Engineer: An arginine on a target loop faces a row of binder glutamates. The target is an AMP-binding protein from Xenorhabdus: TLTYRQLNQRANQLAAVIRQYSLQADTPIALYLDRSLEMVISMLAVLKAGGAYVPISPAYPAERVQFMLADTAAPCVVTQQRHLTTLTEYAQALAEPPILLAADNPAITKNQPVENPVSINKPADL

The starting minibinder has 66 residues: GPEREEFEEELRKDHDAQLRFFGRRFPGDSGLRFRYARDVREFFSEVLEIILEVVDFSDFDADFLN

Modelled complex:
Amino acid sequence: TLTYRQLNQRANQLAAVIRQYSLQADTPIALYLDRSLEMVISMLAVLKAGGAYVPISPAYPAERVQFMLADTAAPCVVTQQRHLTTLTEYAQALAEPPILLAADNPAITKNQPVENPVSINKPADL
Amino acid sequence: GPEREEFEEELRKDHDAQLRFFGRRFPGDSGLRFRYARDVREFFSEVLEIILEVVDFSDFDADFLN
């Protein structure tokens, strides 16, 4: 289990990382995640960063995943370490490969702020 | 409890806004819009199940999105 405070802090840290690659409100951020706590953390992180999340199931066939990555043109994909090799291969076919962020790797978030980020947009702008 | 329900209500407002975003982004392709919307709904349902299973709201603070 995880307390609400721990969940919120992890989401805040990931949101800070996402904002390094996306400064525009409603920027699509792909979520390529198996069922896990990372799904909750990552959804919150995208919302806190002011983006719009685009779920892409790892169970989808490669052609569908590749289409969705190209069609959404997300600057970031939030994923898990076990999917990094697969996503790196898919990204090779893209004109502008996204940044891959493994939500289960504490090294990418450990030094980021735990406080709620300042809002970029309001939900009504979506 | 009421804390979890409040948290989930705020998430549902953002979920509804997220669905409207995809409607505006893909206006000329109803099939593609439907697929993205279905994916968002399925993802959100799974997130709610995980929250119920693993999140302890004893220290909940309603100011989590601002």

Analyst: All structures and binding effects here are computed, and none has been checked by experiment.

Engineer: Binder Q18 touches target A52 and Y53, hydrogen-bonding to the latter's backbone, while D39 engages target Y60 and R64. What about Q18->I and D39->A?

Analyst: This candidate is predicted to bind more tightly and becomes the working design. Isoleucine keeps the packing, while alanine gives up a hydrogen bond and salt bridge. Less polar side chains may suit this surface, though neither replacement is isolated.

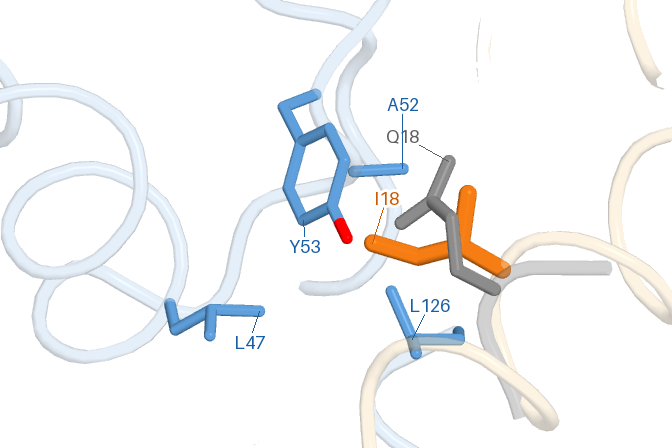
Q18->I near target A52 and Y53, with the old side chain gray, the new orange and target residues blue. In every panel, a dashed line is a polar contact in that particular model; the discussion ignores those that don't recur across predictions.

Engineer: Next are I50->Q, D56->F, D61->Y and F64->T. I50 lies against target R35, S36, M39 and V40; the others make backbone hydrogen bonds, and F64 also covers target Y4 and L44.

Analyst: Predicted binding is weaker. F56 keeps its backbone bonds, but Q50 retains only target S36, and positions 61 and 64 disengage. Lost nonpolar packing may contribute.

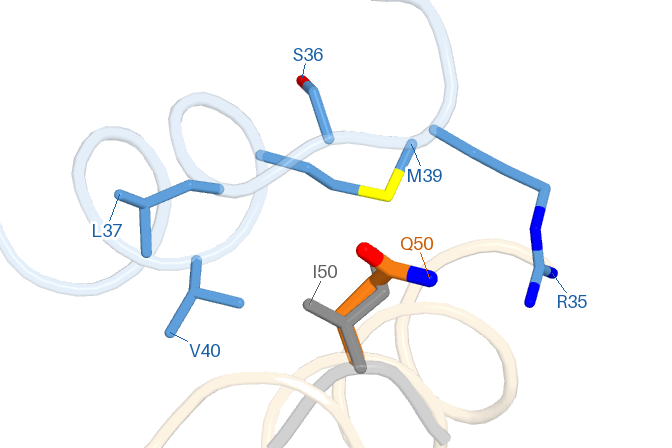
I50->Q beside target R35, S36, M39 and V40.

Engineer: F44 touches target M43, and E46 rests on target M39 while pairing with R35. How do F44->L and E46->D fare?

Analyst: They rank worse. Leucine keeps its contact, while the shorter aspartate loses the salt bridge, a possible cost in this setting.

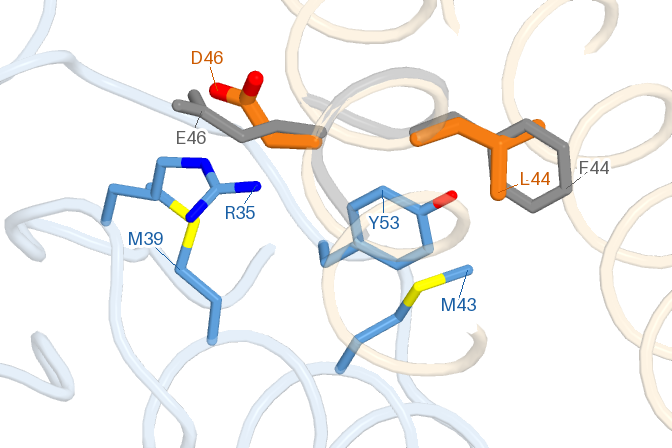
F44->L and E46->D near target R35, M39 and M43.

Engineer: What of A17->Y and R35->Y? A17 has no stable partner, and the binder's own R35 sits near the like-charged target R64.

Analyst: The ranking hardly moves, so neither stays. Y17 hydrogen-bonds to target D26, and Y35 to target R64 while packing against F67 and M68. These added contacts bring no evident gain.

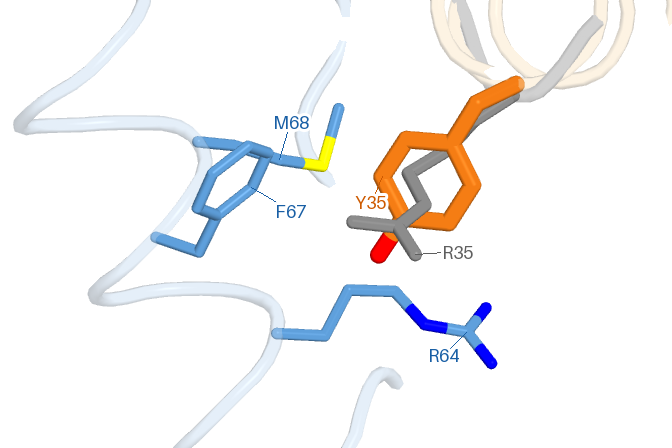
Binder R35->Y beside target R64, F67 and M68.

Engineer: Consider A39->I, E46->R, F64->Y and L65->F. A39 grazes target P55, E46 pairs with target R35, F64 covers target Y4 and L44, and L65 brushes target K48.

Analyst: The candidate is predicted to bind more weakly. I39 packs against target P55 and F65 against L47 and K48, but Y64 loses target L44. R46 puts positive charge beside target R35, and repulsion may outweigh the gains.

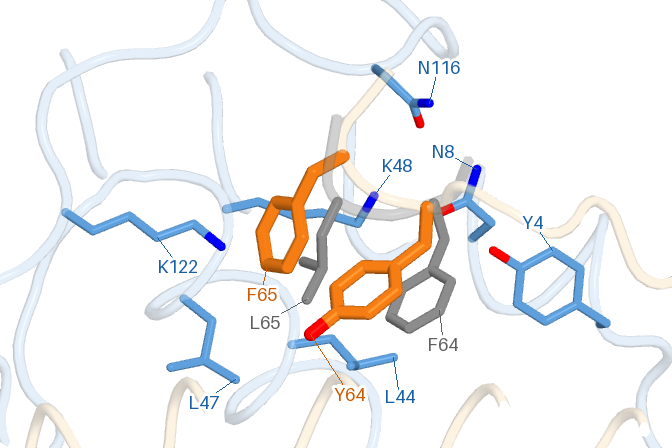
F64->Y and L65->F near target Y4, L44, L47 and K48.

Engineer: And A17->I with F44->V, where only F44 has a steady partner, target M43?

Analyst: That is predicted to be very damaging. I17 finds no partner and V44 hardly reaches the target. So small a contact change explains little; both β-branched residues may suit their helices poorly.

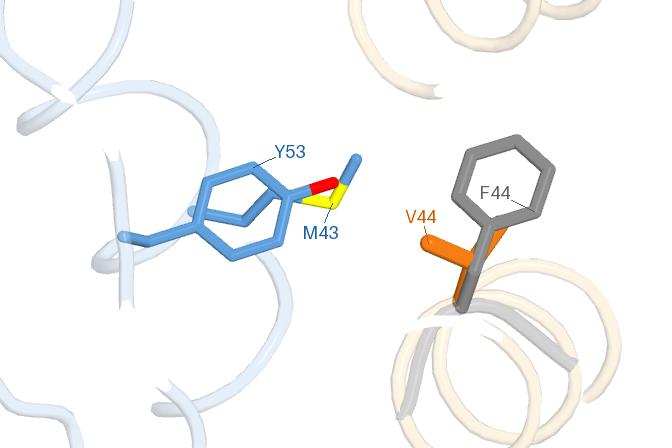
F44->V near target M43 and Y53.

Engineer: F43 sits among target L31, M39, M43, Y53 and P55, and V55 touches target L7. What follows from F43->L and V55->I?

Analyst: Predicted binding is stronger, and both enter the working design. L43 keeps those partners except L31, while I55 adds target L2. The extra nonpolar reach may help.

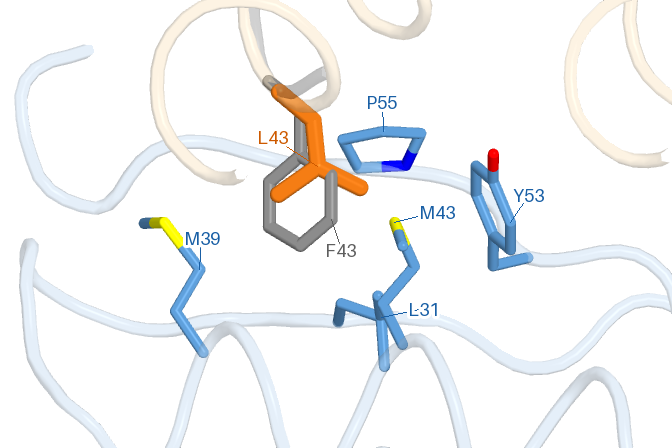
F43->L among target L31, M39, M43, Y53 and P55.

Engineer: Now D59->P and L65->K. D59 hydrogen-bonds to target T3 and the backbone of Y4 and R5; L65 skims target K48.

Analyst: The pair ranks worse, and neither new residue holds a contact. Aspartate probably caps the start of the target helix, which proline cannot do.

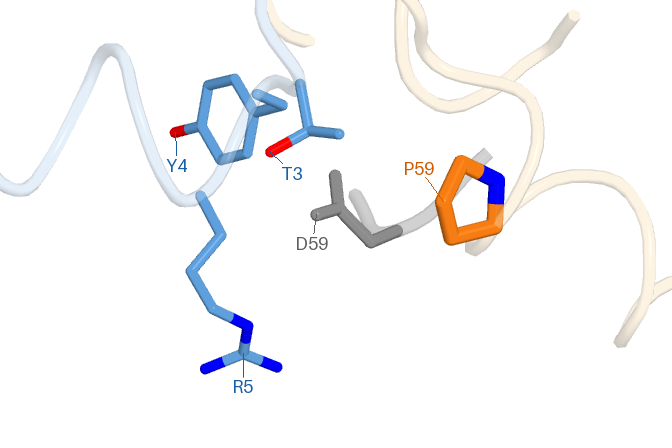
D59->P beside target T3, Y4 and R5.

Engineer: How about L11->A, A39->I, E46->I and E53->R? L11 touches target M43, A39 meets target P55, and both glutamates pair with target R35.

Analyst: Predicted binding is much weaker. I39 keeps its contact and I46 leans on target R35, but A11 and R53 disengage. Losing packing and salt bridges together plausibly accounts for it.

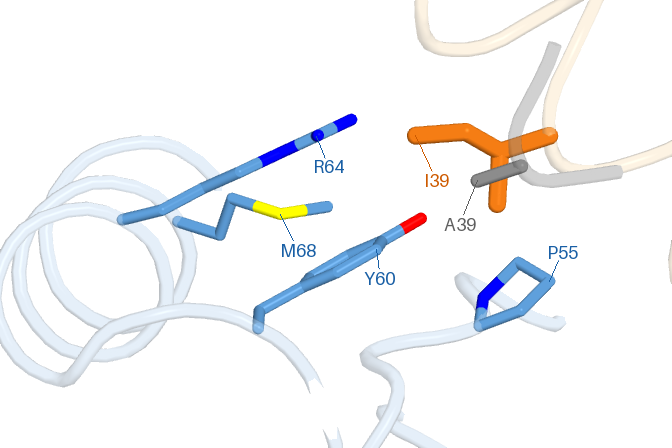
A39->I near target P55 and Y60.

Engineer: F7 rests on target Y4 and L44, and I50 on target R35 and V40. What do F7->Q and I50->R do?

Analyst: They rank far worse, with no reliable binding arrangement to inspect. Polar groups at two nonpolar contacts are a likely cause.

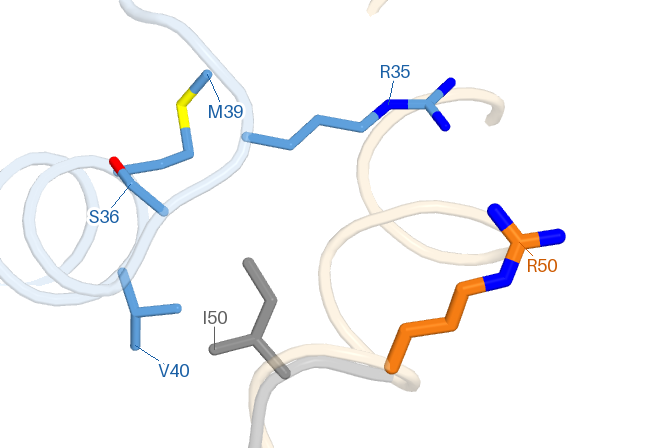
I50->R with target R35, S36, M39 and V40.

Engineer: Take D14->E, F26->Y, E46->D and V54->K. D14 touches target L47, F26 grazes target D71, E46 pairs with target R35, and V54 meets target L37 and the L2 backbone.

Analyst: The set is predicted to be advantageous and joins the working design. E14 and K54 preserve their contacts, and Y26 hydrogen-bonds to target D71, a possible source of the gain. D46 again loses its salt bridge, so that bridge appears dispensable here.

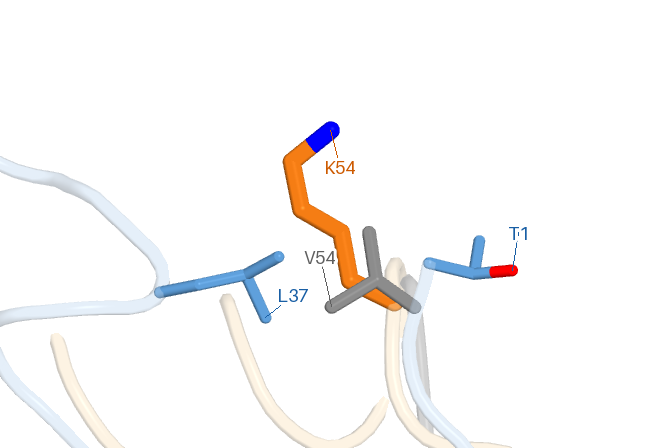
V54->K beside target T1 and L37.

Engineer: What about G23->A, V40->A, L43->F and K54->L? G23 has no partner, V40 touches target P55, L43 occupies the pocket by target M39 and M43, and K54 meets target L37.

Analyst: They are predicted to be tolerated, without gain, so the working design stands. F43 regains target L31 and L54 adds T1, while A40 draws back from P55, perhaps offsetting them.

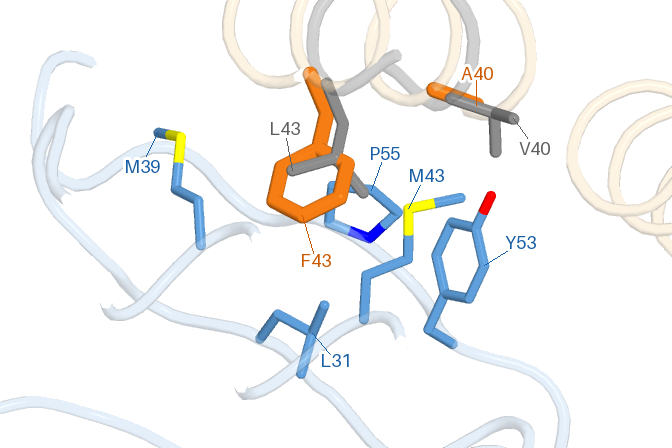
L43->F and V40->A near target L31, M43 and P55.

Engineer: Suppose V40->A and L43->F come instead with K54->R and E53->M, where E53 pairs with target R35?

Analyst: Predicted binding is again about unchanged, and nothing is kept. M53 loses the salt bridge, while R54 retains the bond to target L2. Being a backbone bond, it probably accommodates varied side chains.

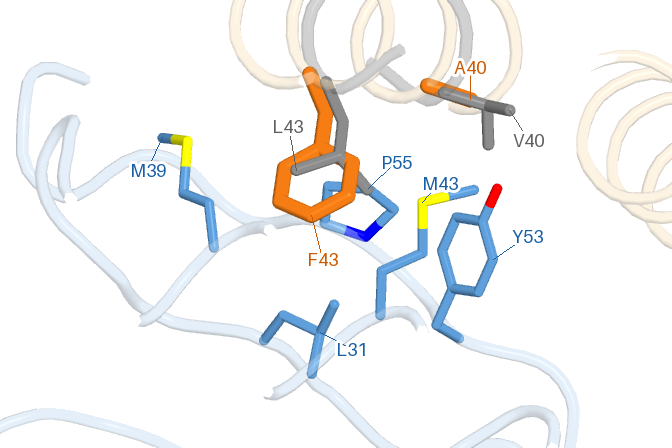
L43->F and V40->A among target M39, Y53 and P55.

Engineer: Then H15->W, V40->L, I50->Y and D56->V? H15 brushes target Y53, V40 touches target P55, I50 spans target R35 to V40, and D56 bonds to the backbone of target L2 and Y4.

Analyst: This candidate ranks far worse and yields no trustworthy complex. Larger side chains may crowd the interface, but no single replacement can be blamed.

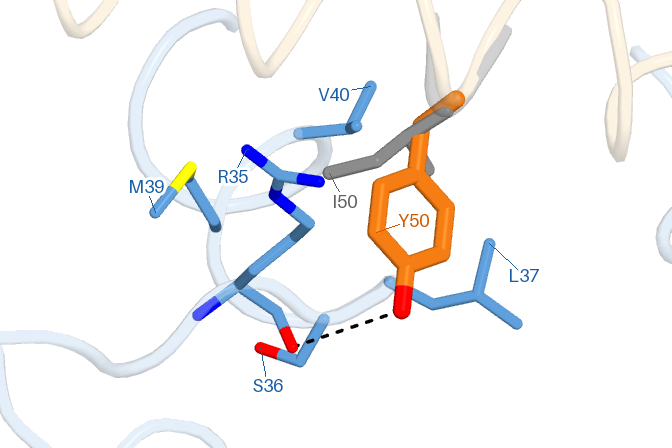
I50->Y with target R35, S36, L37, M39 and V40.

Engineer: With L43 in its pocket and I50 across that same target stretch, how do L43->Y and I50->Q compare?

Analyst: They rank about level and are not adopted. Y43 reaches target L31 and hydrogen-bonds to the M39 backbone, possibly compensating for Q50, which touches only target R35.

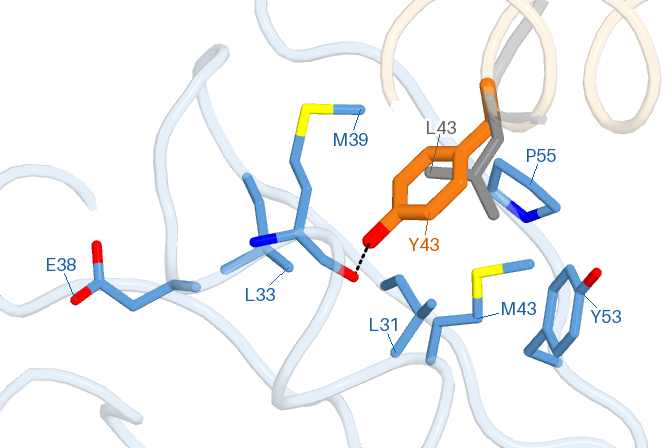
L43->Y among target L31, M39, M43 and P55.

Engineer: And F22->Y, F44->L, S45->A and D63->N? F22 touches target V54, D63 grazes target N116, and the other two now lack steady partners.

Analyst: Predicted binding stays much the same, so none is retained. Y22 trades its packing for a hydrogen bond to the target Y53 backbone, perhaps an even exchange. N63 bonds to target N116 through backbone, while L44 and A45 stay clear.

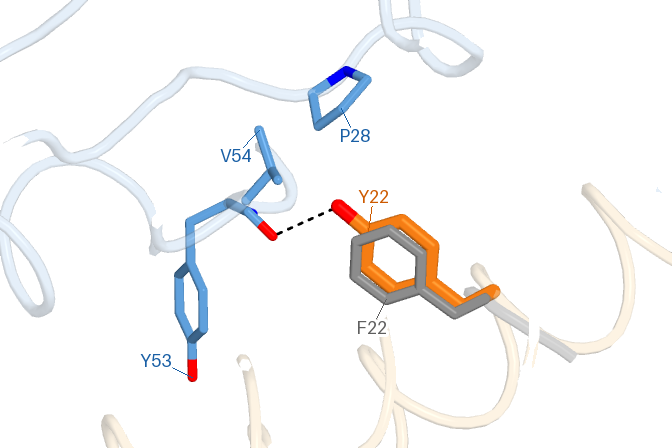
F22->Y near target P28, Y53 and V54.

Engineer: Which design is best overall?

Analyst: The one carrying D14->E, Q18->I, F26->Y, D39->A, F43->L, E46->D, V54->K and V55->I. It ranks far better than the start, with a confidently predicted interface: GPEREEFEEELRKEHDAILRFFGRRYPGDSGLRFRYARAVRELFSDVLEIILEKIDFSDFDADFLN

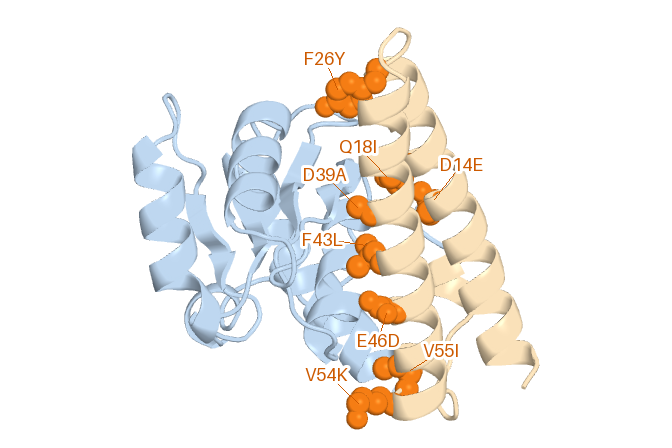
The final complex, target pale blue and binder pale orange, with side chains changed from the start as orange spheres.

Engineer: What does this target want from a binder?

Analyst: The predictions favor a nonpolar core: binder F7, L11, I18, L43, V47 and I50 against target Y4, M39, V40, M43, L44 and Y53, with I55 on target L7. Position 43 accepts leucine or, alongside other replacements, an aromatic ring, and alanine suffices at 39.

Around that core, they favor tyrosines at binder 26 and 36 for target D71, backbone pairing through 54 and 56, and aspartate at 59 for the target helix start. Acidic residues suit the approach to target R35, though individual salt bridges can be spared.

Judging from combined replacements, avoid arginine at binder 46, 50 or 53, tyrosine at 50, proline at 59, stripping the packing at 7 or 11, and pairing β-branched residues at 17 and 44.